# A minibinder for the catalytic subunit of molybdopterin synthase

The target is the catalytic subunit of molybdopterin synthase from Hyphomicrobiales, an enzyme of molybdenum cofactor biosynthesis.

Target sequence: MKIKISVQPQDFDMGAEVDKIRNHSASVGGIVAFCGLCRSEGGRLSALEIEHYPGMAEKRIKQIVDDASTRWSLEGVTVIHRFGTIKVGEQIVLVVTASPHRREAFDAANFIMDFLKTEAPFWKKEHLRDGTPQNWVEAKATDEHTKVRWQKKSGQSKK

Starting binder, 63 residues: MEERIRRFLKEKLGYTDEEADEALEYLRELVGEEQMETVAQYSDPRLQSMFDLYVKIVRSERR

Backbone model:
Amino acid sequence: MKIKISVQPQDFDMGAEVDKIRNHSASVGGIVAFCGLCRSEGGRLSALEIEHYPGMAEKRIKQIVDDASTRWSLEGVTVIHRFGTIKVGEQIVLVVTASPHRREAFDAANFIMDFLKTEAPFWKKEHLRDGTPQNWVEAKATDEHTKVRWQKKSGQSKK
Amino acid sequence: MEERIRRFLKEKLGYTDEEADEALEYLRELVGEEQMETVAQYSDPRLQSMFDLYVKIVRSERR
């Protein structure tokens, strides 16, 4: 399995990242790419500023990707998350999954994104177009419920 | 600098001396000595969030 994990300030090229995974193995039957963008929110927002816990963010993302690879047959996974100031319309995050089978590529991408959003090791500050000051807040959301569908039933026998 | 982080672990999160020593050593190895000074300046909510992440990382390593 080809793995790329990067927490970086610079932008990325989604097409190039997809091509790297596609060219890795002839066994790839499906590729899923999700790209998260900074939305304008009706013109309210001009940018997001994102900070992270260096070393820890990469470590945790690697663990999430490794967990996905125990659940699904994956040929490649790329996770890129940006930090710093990200203007409206710019890319924030990329998750690319490749599998022999389309369902597994989709499930793995959803799994990784659900965990990134609920365990996001990031802090964000909104920059409003009108200049009103905003506070730093945890990026991880009240979306802890989204991880429930991926939980293994720990109280039942795994036979 | 790490003294402030250690105090936070013990006084706010209830870590024992041993648990605090383990957490600080793990953090130092993972993020590097230089970045520990930056971590020591984090607000209490930011330290809390970071150590919640530490717990998840360590739990995953034990599986």

The site on the target runs from a helix bearing Met56, Lys59, Arg60 and Gln63, through a loop of Tyr53, Pro54 and Gly55, to the strand residues Glu51 and Trp123. Glu119 and Glu138 lie in nearby loops. The binder meets this surface mainly with its second and fourth helices. All structures here are models, and every effect on binding is computed from them rather than measured.

## Glutamine in place of Glu19

Carrying glutamine in place of Glu19, the binder is predicted to interact more strongly with the target than the starting design does. Neither side chain, in the binder's second helix, makes steady contact with the target. The substitution removes a negative charge, but the contacts do not explain the gain. Gln19 is carried forward.

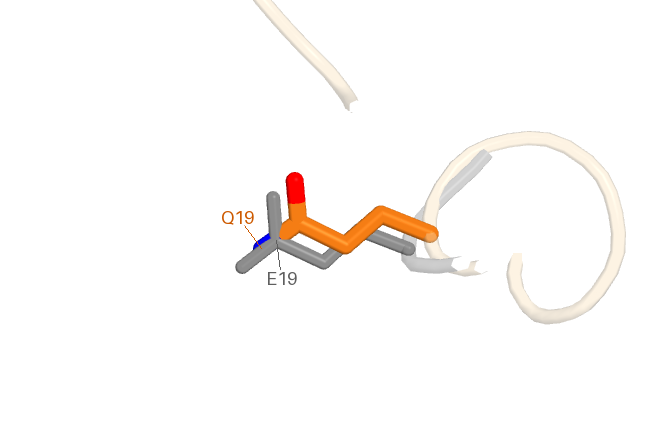
Glutamine (orange) in place of Glu19 (gray), with no target residue, otherwise shown in blue, near enough to draw. Throughout, dashed lines are the polar contacts of just the one model drawn; the description keeps to bonds found in a majority of the models.

## Glutamine in place of Arg46

If the binder takes on glutamine in place of Arg46, its engagement is predicted to fall below that of the best design so far. From the fourth helix, arginine forms a salt bridge with the target's Glu51 and lies against Tyr53 and Trp123. Glutamine keeps the Trp123 contact and a backbone hydrogen bond with Tyr53, but loses the salt bridge and the Tyr53 packing. The binder's Ser49 also loses its hydrogen bond to Tyr53. Arginine's charge and reach probably both matter, and it stays.

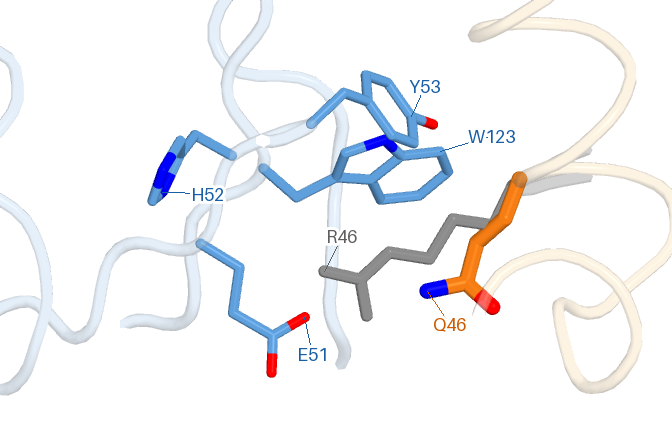
Glutamine in place of Arg46, with the target's Glu51, His52, Tyr53 and Trp123.

## Isoleucine in place of Leu27

Predicted affinity with isoleucine in place of Leu27 stands above that of the best design so far. In that design, this second-helix leucine only grazes the target's Met56, whereas isoleucine rests against it, although the binder's Leu30 loses contact with Gly55. Branching closer to the backbone may present nonpolar surface where Met56 can better use it. Ile27 is kept.

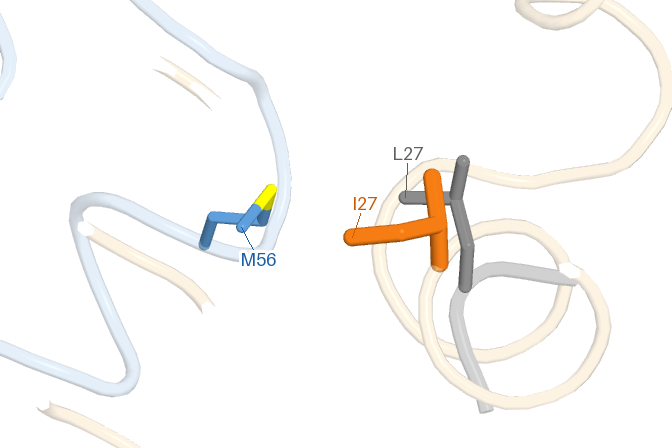
Isoleucine in place of Leu27, with the target's Met56.

## Aspartate in place of Ser49

Against the target, the mutant with aspartate in place of Ser49 is predicted to perform worse than the best design so far. Serine, in the fourth helix, touches the target's Trp123 and hydrogen-bonds to Glu138. Aspartate gains hydrogen bonds to Tyr53 and Trp123 and a salt bridge with Lys140, but sets a negative charge beside Glu138. That repulsion, with the cost of stripping water from a carboxylate, may outweigh the new bonds. Ser49 remains.

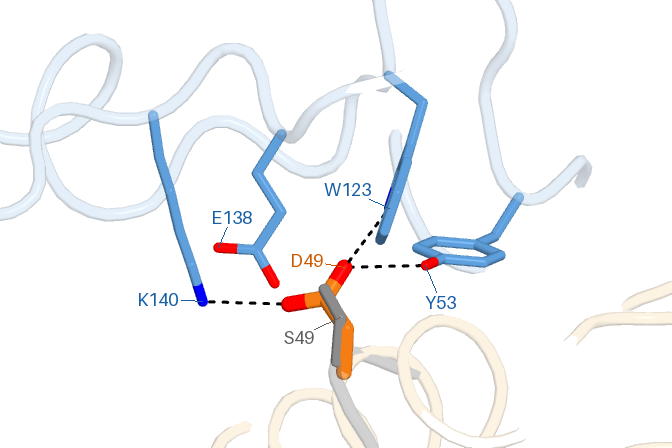
Aspartate in place of Ser49, with the target's Tyr53, Trp123, Glu138 and Lys140.

## Methionine in place of Ile27

With methionine in place of Ile27, the complex is predicted to be less stable than that of the best design so far. Both residues meet the target's Met56, and the binder's Leu30 even regains Gly55, so the contacts offer no clear explanation. Isoleucine's compact, less flexible shape may suit this spot better than either methionine or leucine. Ile27 stays.

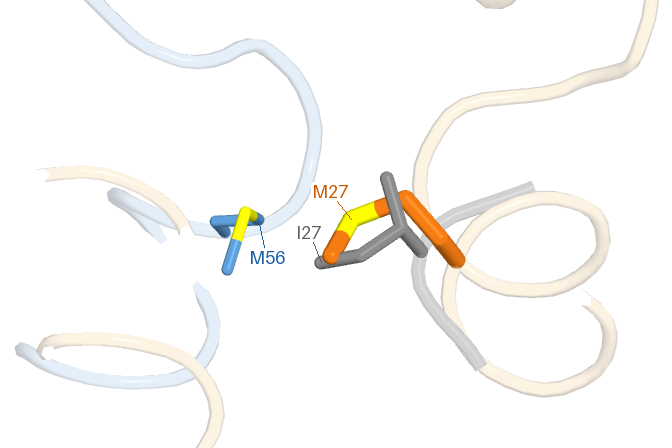
Methionine in place of Ile27, with the target's Met56.

## Methionine in place of Val31

The mutant with methionine in place of Val31 is expected to bind more avidly than the best design so far. Valine, in the second helix, reaches only the target's Met56, while methionine extends to Tyr53 and Pro54 as well. Nearby, the binder's Leu30 picks up Gly55 and Lys59, and its Gln35 meets Pro54. The longer chain seems to draw the target's loop into a broader nonpolar contact. Met31 is carried forward.

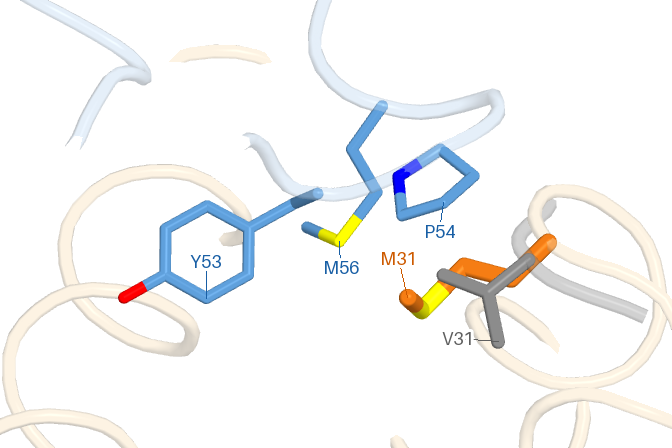
Methionine in place of Val31, with the target's Tyr53, Pro54 and Met56.

## Leucine in place of Glu61

Carrying leucine in place of Glu61, the binder forms a weaker predicted interaction than the best design so far. Glutamate, late in the fourth helix, lies along the target's Lys59 and forms a salt bridge with it. Leucine merely brushes Lys59 and Gln63, and the binder's Leu30 slips from Gly55. Losing the charge pair is the likely cost, and Glu61 is retained.

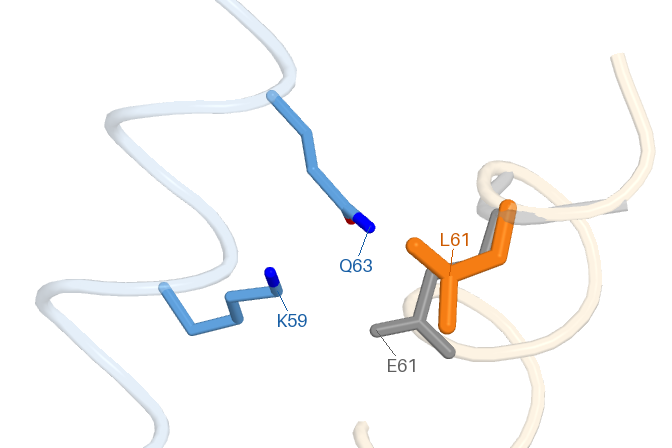
Leucine in place of Glu61, with the target's Lys59 and Gln63.

## Asparagine in place of Gln35

If the binder takes on asparagine in place of Gln35, its predicted engagement stays close to that of the best design so far. Either amide, projecting from the third helix, rests on the target's Pro54, so shortening the chain by a methylene appears to matter little. Gln35 stays.

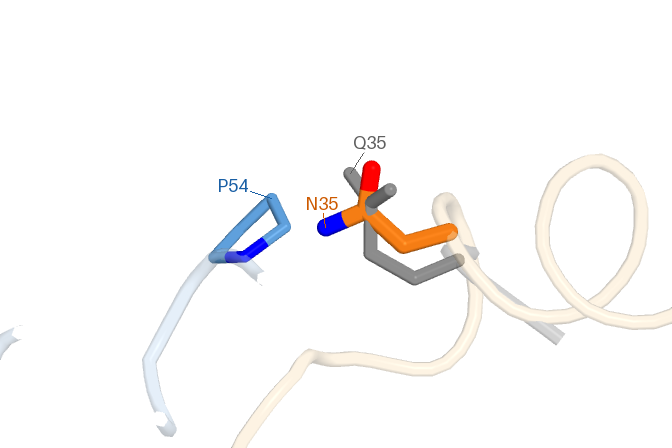
Asparagine in place of Gln35, with the target's Pro54.

## Alanine in place of Ile57

Predicted affinity with alanine in place of Ile57 stands far below that of the best design so far. This fourth-helix isoleucine nestles among the target's Met56, Lys59 and Arg60 and makes a backbone hydrogen bond with Gln63. Alanine only skims Lys59 and Gln63, while the binder's Ser49 and Ser60 lose their packing against Trp123 and Gln63, respectively. The long stems of lysine and arginine can serve as hydrophobic walls, and a methyl group probably leaves the space beside them unfilled. Ile57 remains.

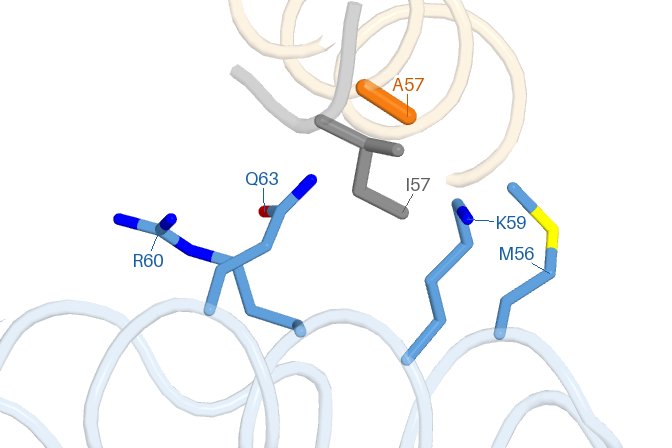
Alanine in place of Ile57, with the target's Met56, Lys59, Arg60 and Gln63.

## Alanine in place of Ser60

Against the target, the mutant with alanine in place of Ser60 is predicted to perform about on par with the best design so far. Both small residues touch the target's Gln63 from the fourth helix, suggesting that the hydroxyl contributes little. Ser60 is left in place.

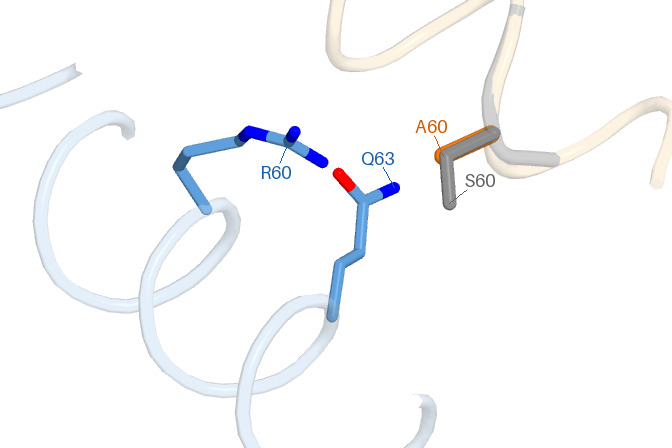
Alanine in place of Ser60, with the target's Arg60 and Gln63.

## Isoleucine in place of Met31

With isoleucine in place of Met31, the modelled complex is less stable than that of the best design so far. Isoleucine loses the target's Tyr53 and keeps only glancing contact with Pro54 and Met56, and the binder's Gln35 parts from Pro54. Like valine, it apparently lacks the reach to span this patch. Met31 stays.

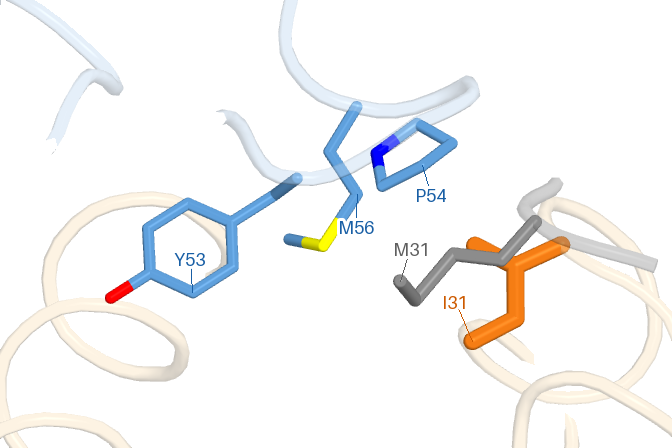
Isoleucine in place of Met31, with the target's Tyr53, Pro54 and Met56.

## Lysine in place of Met50

The mutant with lysine in place of Met50 is expected to bind far less avidly than the best design so far. Methionine, in the fourth helix, sits against the target's Tyr53 and Met56. With lysine, no reliable bound arrangement emerges, so its contacts cannot be described. A charge is plausibly too costly to bury against these hydrophobic side chains. Met50 is retained.

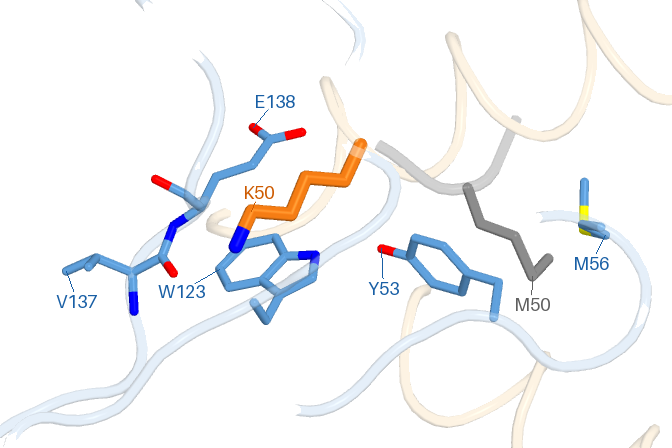
Lysine in place of Met50, laid onto the earlier design's pose, with the target's Tyr53, Met56, Trp123, Val137 and Glu138.

## Threonine in place of Ile57

Carrying threonine in place of Ile57, the binder forms a much weaker predicted interaction than the best design so far. Threonine preserves the contact with the target's Lys59 and the backbone hydrogen bond with Gln63, but gives up Met56 and Arg60. A new hydrogen bond from the binder's Ser60 to the target's Arg60 does not compensate. Together with alanine, this suggests that the position needs nonpolar bulk, and that branching alone is insufficient. Ile57 stays.

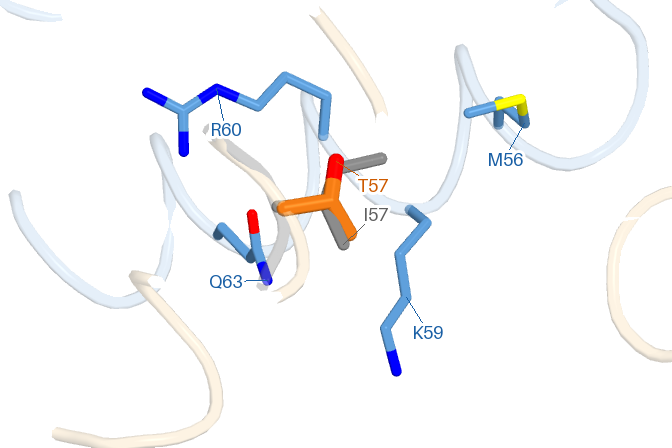
Threonine in place of Ile57, with the target's Met56, Lys59, Arg60 and Gln63.

## Glutamate in place of Ser60

If the binder takes on glutamate in place of Ser60, its predicted engagement is about that of the best design so far. Glutamate touches the target's Gln63, as serine and alanine do, and forms no salt bridge. The binder's Lys56 is no longer near the like-charged Lys147 of the target, without evident benefit. The position seems tolerant, and Ser60 remains.

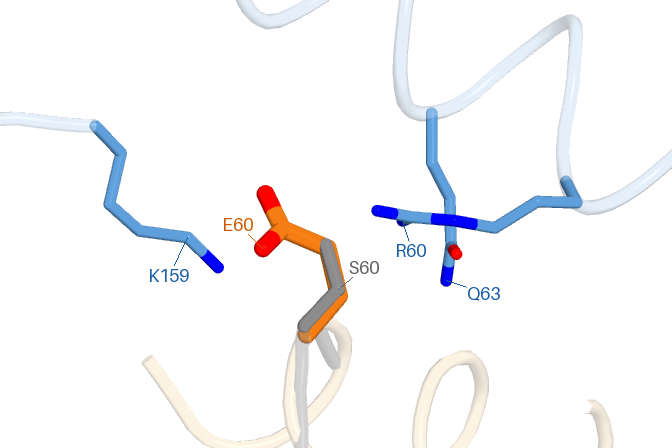
Glutamate in place of Ser60, with the target's Arg60, Gln63 and Lys159.

## Serine in place of Arg46

Predicted affinity with serine in place of Arg46 stands far below that of the best design so far. The backbone hydrogen bond with the target's Tyr53 survives, but the Glu51 salt bridge and the packing against Tyr53 and Trp123 disappear. The binder's Leu30 and Gln35 also lose Gly55 and Pro54, respectively. Glutamine, which still reaches Trp123, incurs a milder penalty, suggesting that aromatic contact counts alongside charge. Arg46 is kept.

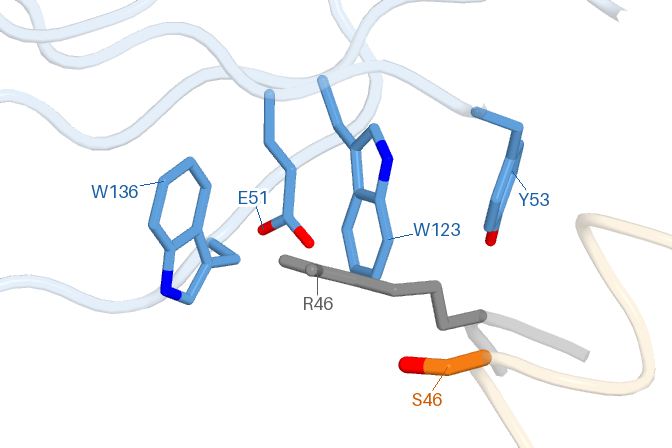
Serine in place of Arg46, with the target's Glu51, Tyr53, Trp123 and Trp136.

## Glutamate in place of Pro45

Against the target, the mutant with glutamate in place of Pro45 is predicted to perform much like the best design so far. Proline, early in the fourth helix, only grazes the target's Trp123. Glutamate makes fuller contact, but a charged side chain may gain little from lying against this ring. Pro45 stays.

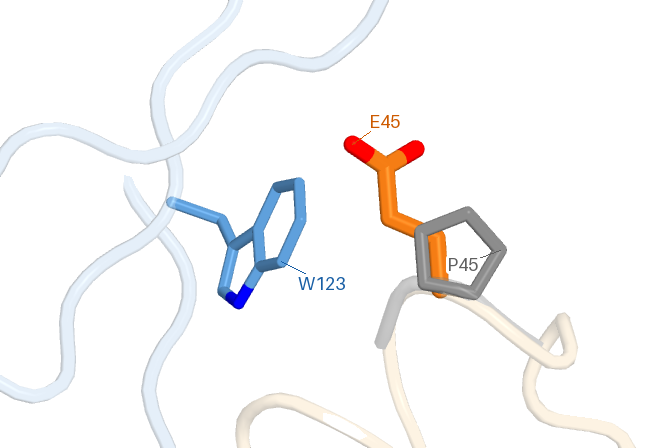
Glutamate in place of Pro45, with the target's Trp123.

## The resulting design

The best design overall has glutamine in place of Glu19, isoleucine in place of Leu27 and methionine in place of Val31. Its interface is modelled with confidence, and it is predicted to bind far better than the starting design.

Final sequence: MEERIRRFLKEKLGYTDEQADEALEYIRELMGEEQMETVAQYSDPRLQSMFDLYVKIVRSERR

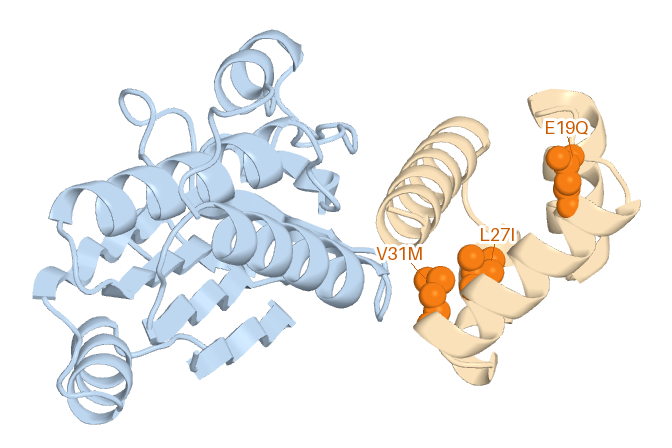
The final complex, with the target pale blue, the binder pale orange and the side chains that differ from the start as orange spheres.

## What the target wants from a binder

The predictions favor hydrophobic cover around the target's Met56 and Tyr53. On the binder, this means methionine at 50, a bulky nonpolar isoleucine at 57, compact isoleucine at 27, and methionine at 31, long enough to reach Tyr53 and Pro54. Leu30 and Leu53 also line this surface, though neither is tested by substitution.

Around that core, the predictions favor matched charges: the binder's Arg46 pairs with Glu51 while lying against Tyr53 and Trp123, and its Glu61 pairs with Lys59. Neutral serine is preferred at 49, and glutamine at 19 for reasons the contacts leave open. Positions 35, 45 and 60 tolerate the substitutions tried.

The changes to avoid, by these predictions, are above all lysine at 50, a small or polar residue at 57 and a short side chain at 46, followed by the loss of either salt bridge, a carboxylate at 49 beside the target's Glu138, and shorter branched residues at 31.